Editing a minibinder against an Enterobacterales aminopeptidase

The target is an aminopeptidase from Enterobacterales.

Target sequence: MSRQQRLNVLRQHMAEHHMSAVLLTDRFSKYSLADLYSASGYVLVTADNLLMLVDGRYSAECRQNNPNTEVVTLTAKLPLAEILAQHISGDGTLFADASALSHLAWKTLESQCNAPLQHWDASVLRVHKYADEIVIIREAAAIADRALQAVKPLIRPGISEKALADHIEMAVRQAGGSKTSFDTVVVSGLRGALPHGRPTDKKLAAGELVTIDFGAVCQHYCSDMTRTFALGSVSSELKTLYDTVLLAQQSARDAVRPGIRCQELDAVARDIISAAGFGEYFSHNLGHGLGLDVHEAPTLSPQNTQPLEPGMVITIEPGIYVPGLGGVRIEDDVLVTESGSEVLTKSPREWEEMSE

Starting binder: MREDVRRREHARDMIPLIRKVIAYFQRRADATPPSNAAARQADLDMVAALRRILARYQARERELARRIRRWRRSGGGGGSRRRR

Every structure and binding outcome described here comes from computation rather than experiment.

The first mutant is Y24K/R56K/Y57R. The binder's Tyr24 rests against the target's Ala275, Arg56 forms a salt bridge with Asp254, and Tyr57 hydrogen-bonds to Gln250 and Glu350. The mutant ranks lower, so the starting design remains the running best. Lys24 and Arg57 keep the same target partners, but the shorter Lys56 loses Asp254 and only grazes Gln250. That broken bridge may matter, though the three edits cannot be separated.

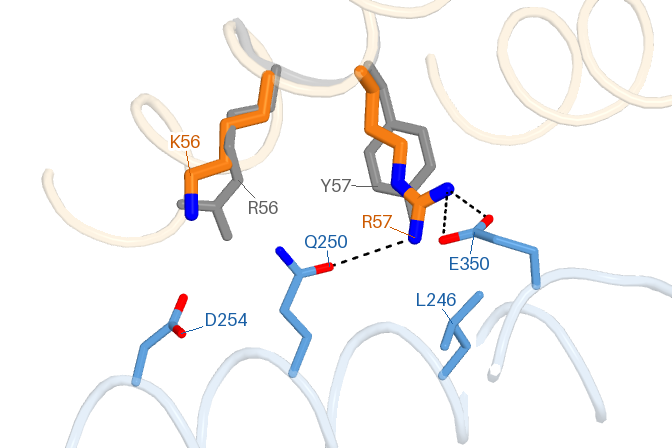
Y57R and R56K near the target's Gln250, Asp254 and Glu350, with old side chains gray, new ones orange and target residues blue. Only one of the repeated predictions is pictured each time, with dashes for its possible hydrogen bonds; a bond that most other predictions lack is treated as absent in the text.

H10F replaces a histidine on the binder's first helix that hydrogen-bonds to the target's Asp243 and leans on Trp351. The mutant underperforms badly in silico and cannot be placed reliably on the target. Phenylalanine keeps a ring but cannot donate that hydrogen bond, which may be costly with these neighbours.

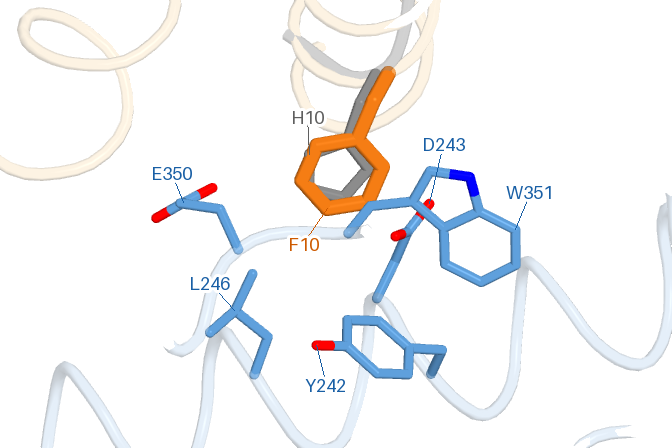
H10F laid onto the earlier design's pose, near the target's Tyr242, Asp243 and Trp351.

R6E/H10F/L17F combines that edit with changes to the binder's Arg6, which touches the target's Glu353, and Leu17, which lies against Asp243. It ranks about level with the running best and is not kept. Glu6 has no stable partner, while Phe10 nestles among the target's Lys239, Tyr242, Leu246, Glu350 and Trp351, and Phe17 covers Asp243, Thr244 and Leu247. One or both companion edits apparently offset the cost of Phe10.

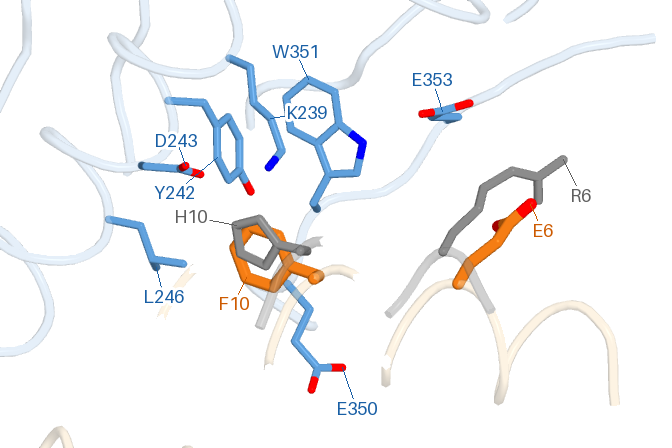
H10F and R6E with the target's Lys239, Tyr242, Trp351 and Glu353.

D13V changes the first-helix aspartate that forms a salt bridge with the target's Lys239. This mutant is expected to be a much weaker binder. Val13 just brushes Asp243, and the binder's Tyr57 loses Glu350. A short hydrocarbon side chain probably has little to offer this charged patch.

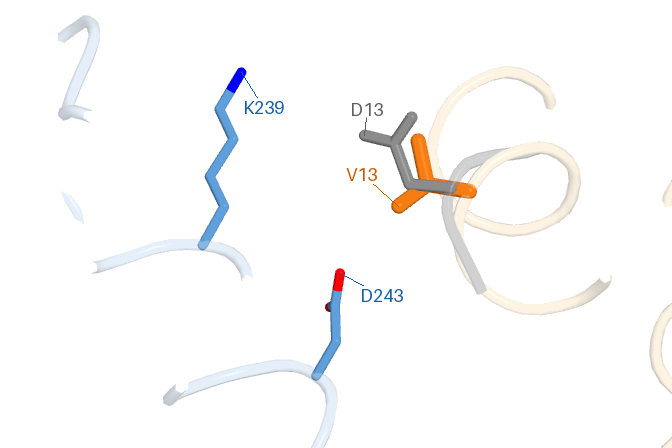
D13V beside the target's Lys239 and Asp243.

In I18Y, the edited residue is a first-helix isoleucine packed against the target's Leu247. The mutant ranks far worse, and its position on the target is uncertain. With no dependable contacts to inspect, one can only infer that a large ring with a hydroxyl fits poorly into this nonpolar spot.

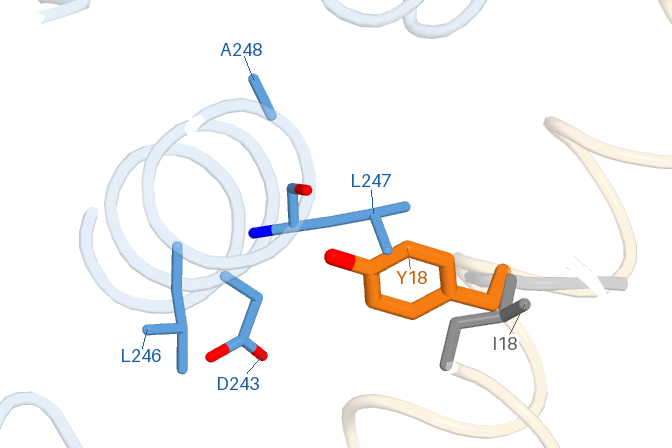
I18Y laid onto the earlier design's pose, near the target's Leu246, Leu247 and Ala248.

H10K returns to the histidine that contacts the target's Asp243 and Trp351. The modelled interaction gets weaker. Lys10 lies along Trp351 and hydrogen-bonds to its backbone, but does not engage Asp243 despite its positive charge. The binder's Tyr57 also stops packing against Glu350. Histidine may suit this site because it offers both a ring and a well-placed hydrogen bond.

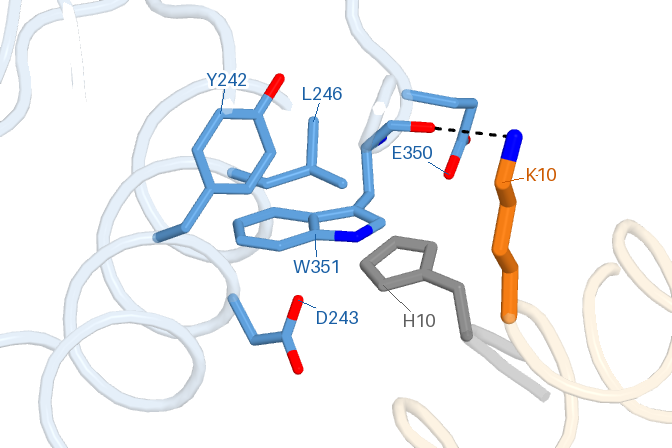
H10K near the target's Asp243, Glu350 and Trp351.

L17A shortens the binder leucine lying against the target's Asp243. The result ranks far lower. Ala17 makes no lasting contact with the target, so this position seems to need enough bulk to reach across the interface. That fits the mutant carrying Phe17, which held its rank.

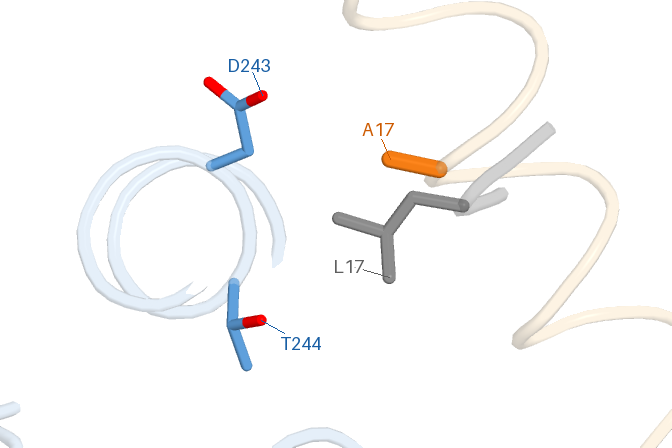
L17A opposite the target's Asp243 and Thr244.

D13R reverses the charge of the binder aspartate paired with the target's Lys239. It outperforms the starting design by a wide margin in silico and becomes the running best. Arg13 forms a salt bridge with Asp243 and packs against Trp351 and Lys239, despite sharing the lysine's charge. Elsewhere, the binder's Arg7 pairs with Glu350 as Tyr57 lets go of it. Aspartate and arginine each find an opposite charge here, whereas valine cannot. Arginine probably does best because it adds packing and complements the acidic Asp243.

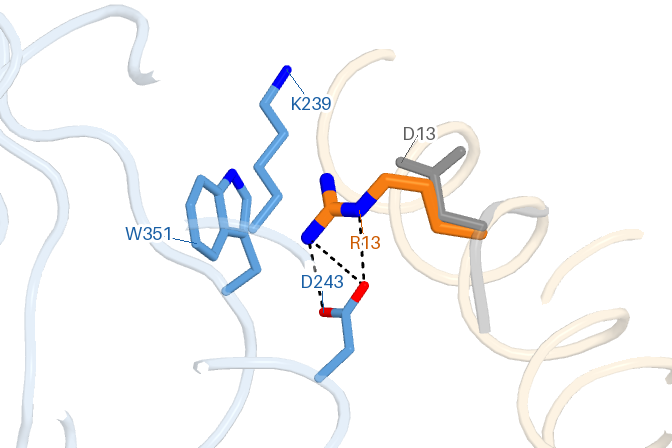
D13R with the target's Lys239, Asp243 and Trp351.

R6I/K20M/A42F is built on this new running best. The binder's Arg6 touches the target's Glu353, Lys20 skims Ala275 and Ala276, and Ala42, on the second helix, has no regular partner. The mutant ranks higher, and all three edits are carried forward alongside D13R. Ile6 keeps Glu353, Met20 settles onto both alanines, and Phe42 reaches Ala267 and Val268, although Arg13 loses Trp351. Covering more nonpolar target surface is a plausible explanation, but no edit can be credited individually.

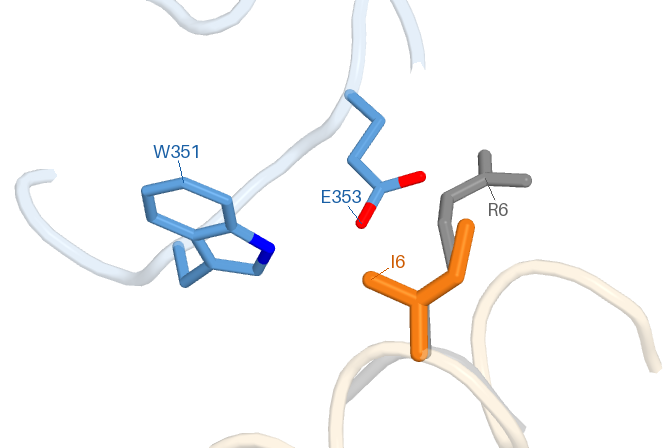
R6I near the target's Trp351 and Glu353.

I53T alters a second-helix isoleucine that sits against the target's Leu247, Gln250 and Ser251. The modelled interaction is essentially unchanged, and the running best stays. The smaller, polar Thr53 makes only glancing contact with Leu247 and Gln250, while the binder's Tyr57 gains a hydrogen bond to Gln250. Either that compensates, or the original packing contributes little.

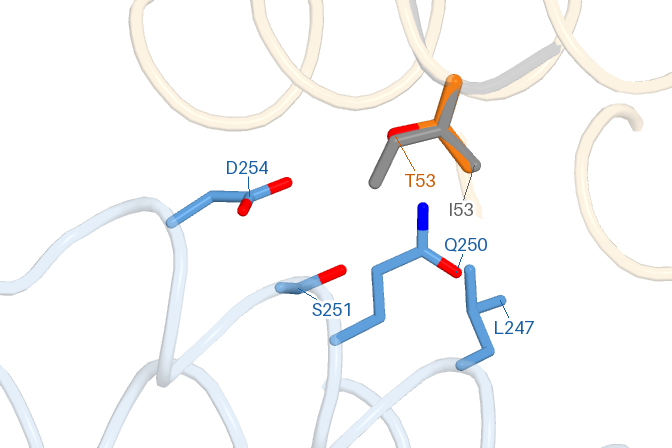
I53T facing the target's Leu247, Gln250 and Ser251.

V21P/F25R/R60Y touches both binder helices. Val21 contacts the target's Leu247, Ile272 and Ala275, Phe25 lies over Asp271 and Ile272, and Arg60 pairs with Glu350. A much weaker binder is predicted. Arg25 gains a salt bridge to Asp271, but Pro21 scarcely reaches Leu247 and Tyr60 finds no partner. The binder's Met20, Tyr24 and Phe42 also lose contacts, though Phe42 picks up Glu264. Proline lacks the backbone NH that a helix uses for hydrogen bonding, so distortion is a reasonable suspect, though it is not tested alone.

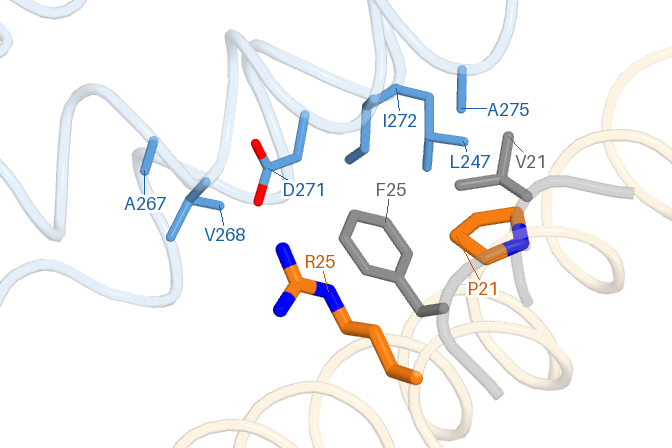
V21P and F25R near the target's Leu247, Asp271, Ile272 and Ala275.

R28F replaces the first-helix arginine that forms a salt bridge with the target's Asp271. In silico, the mutant underperforms by a large margin. Phe28 turns up against different target residues, Ala255, Arg257 and Ile260, which suggests that the binder has shifted. The original charge pair may help hold this end of the helix in place.

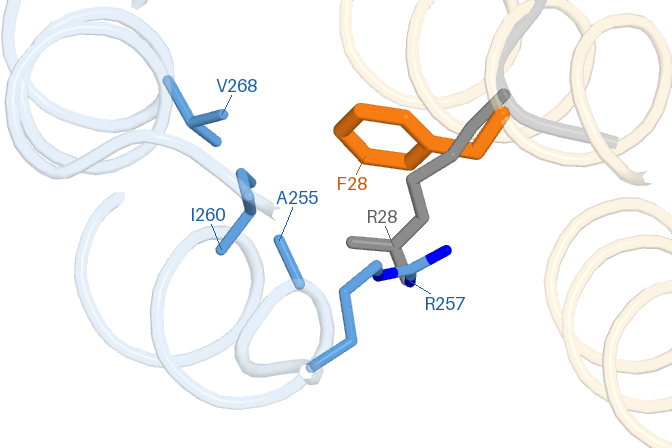
R28F with the old binder laid onto the new pose, near the target's Ala255, Arg257 and Ile260.

I53V trims one carbon from the binder isoleucine contacting the target's Leu247, Gln250 and Ser251. It ranks about the same and is set aside. Val53 only grazes those residues and Asp254, while the binder's Tyr57 again finds Gln250 and Met20 loses Ala275. Together with threonine, this suggests that the position tolerates smaller side chains, polar or not.

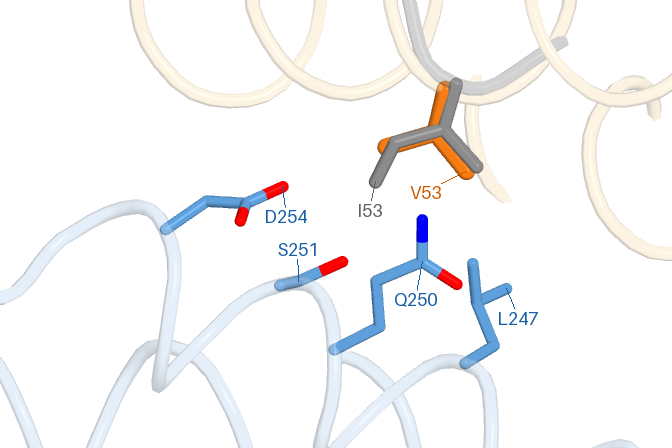
I53V facing the target's Leu247, Gln250, Ser251 and Asp254.

F25H swaps the binder ring covering the target's Asp271 and Ile272 for a smaller, more polar one. Predicted binding is similar, so the edit is not adopted. His25 keeps Asp271 but loses Ile272, and the binder's Val21 and Arg60 lose Ala275 and Glu350 respectively. The contacts do not explain why these losses cost so little.

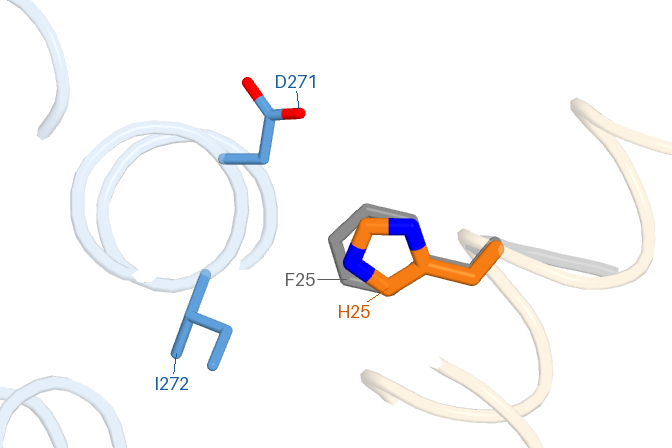
F25H beside the target's Asp271 and Ile272.

R60N removes the charge from the second-helix arginine paired with the target's Glu350. The mutant ranks neither higher nor lower to speak of, and the running best stands. Asn60 has no consistent partner, while the binder's Arg13 regains Trp351. This salt bridge looks dispensable, perhaps because the binder's Arg7 also serves Glu350.

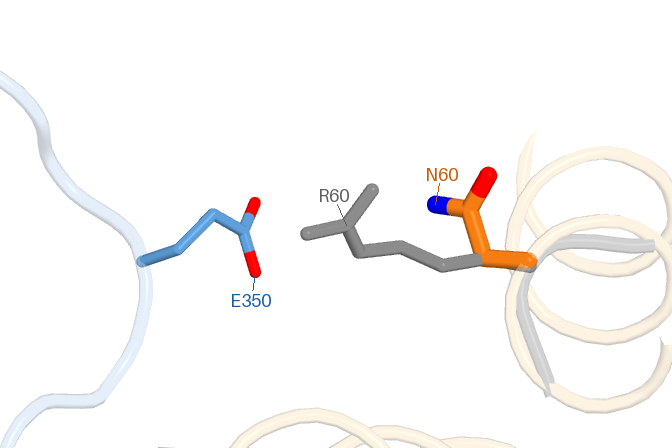
R60N near the target's Glu350.

M14Y puts an aromatic residue in place of the first-helix methionine lying against the target's Asp243 and Leu247. It performs about equally in silico and is not carried forward. Tyr14 keeps both contacts, adds Leu246 and hydrogen-bonds to the backbone of Leu247. The binder's Arg13 regains Trp351, but Leu17 loses Leu247, and Met20 and Val21 lose Ala275. Gains and losses may simply cancel.

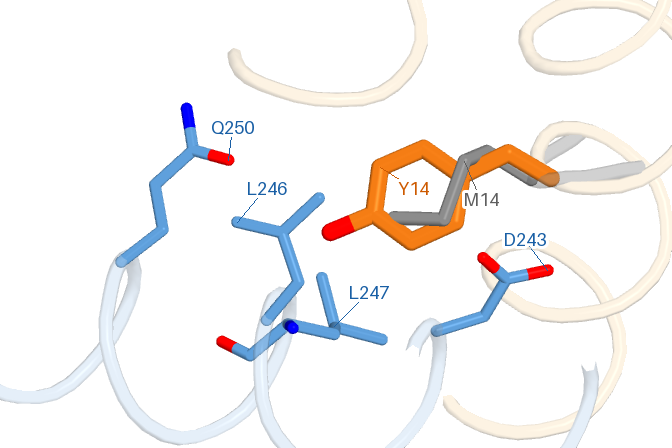
M14Y with the target's Asp243, Leu246 and Leu247.

V21I enlarges the binder valine that meets the target's Leu247, Ile272 and Ala275. The ranking hardly moves, and Val21 is retained. Ile21 adds Ala276, while the binder's Met20 loses both alanines and Leu17 loses Leu247. The extra carbon seems to take over contacts from its neighbours without improving the overall fit.

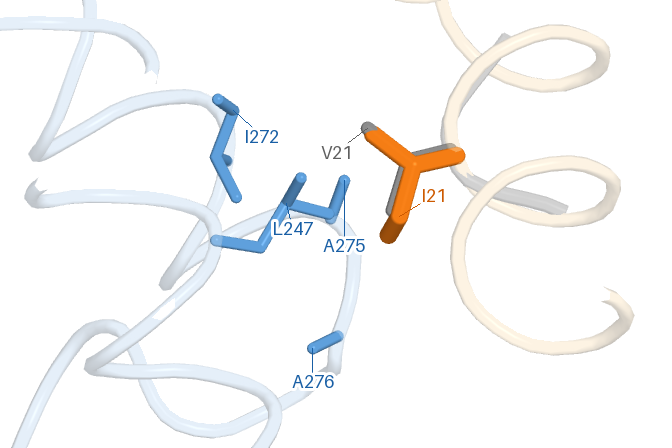
V21I among the target's Leu247, Ile272, Ala275 and Ala276.

The best design overall carries R6I/D13R/K20M/A42F. It ranks far better than the start, and its interface is predicted with confidence.

Final binder: MREDVIRREHARRMIPLIRMVIAYFQRRADATPPSNAAARQFDLDMVAALRRILARYQARERELARRIRRWRRSGGGGGSRRRR

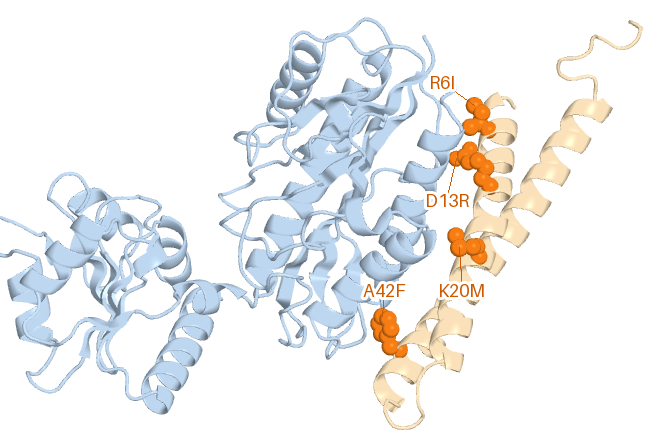
The whole final complex, with the target pale blue, the binder pale orange and side chains that differ from the start as orange spheres.

For this target, the predictions favor a binder that supplies polar partners at both ends of a nonpolar stretch. At one end, the target's Asp243 is best served by the binder's His10 and Arg13. At the other, its Asp271 pairs with the binder's Arg28. Between them, the target's Leu247 and Ile272 suit hydrophobic side chains at binder positions 17, 18 and 21: a bulky one at 17, isoleucine at 18, and valine or isoleucine at 21. Extending coverage to the target's Ala267, Val268, Ala275 and Ala276 with the binder's Phe42 and Met20 is favored as a package with Ile6. Binder positions 14, 25, 53 and 60 accept the single edits tried, without gain.

The predictions argue against replacing the binder's His10 on its own with phenylalanine or lysine, and against valine at 13, alanine at 17, tyrosine at 18 or phenylalanine at 28. On less direct evidence, they also favor keeping Arg56 paired with the target's Asp254 and keeping proline out of the first helix.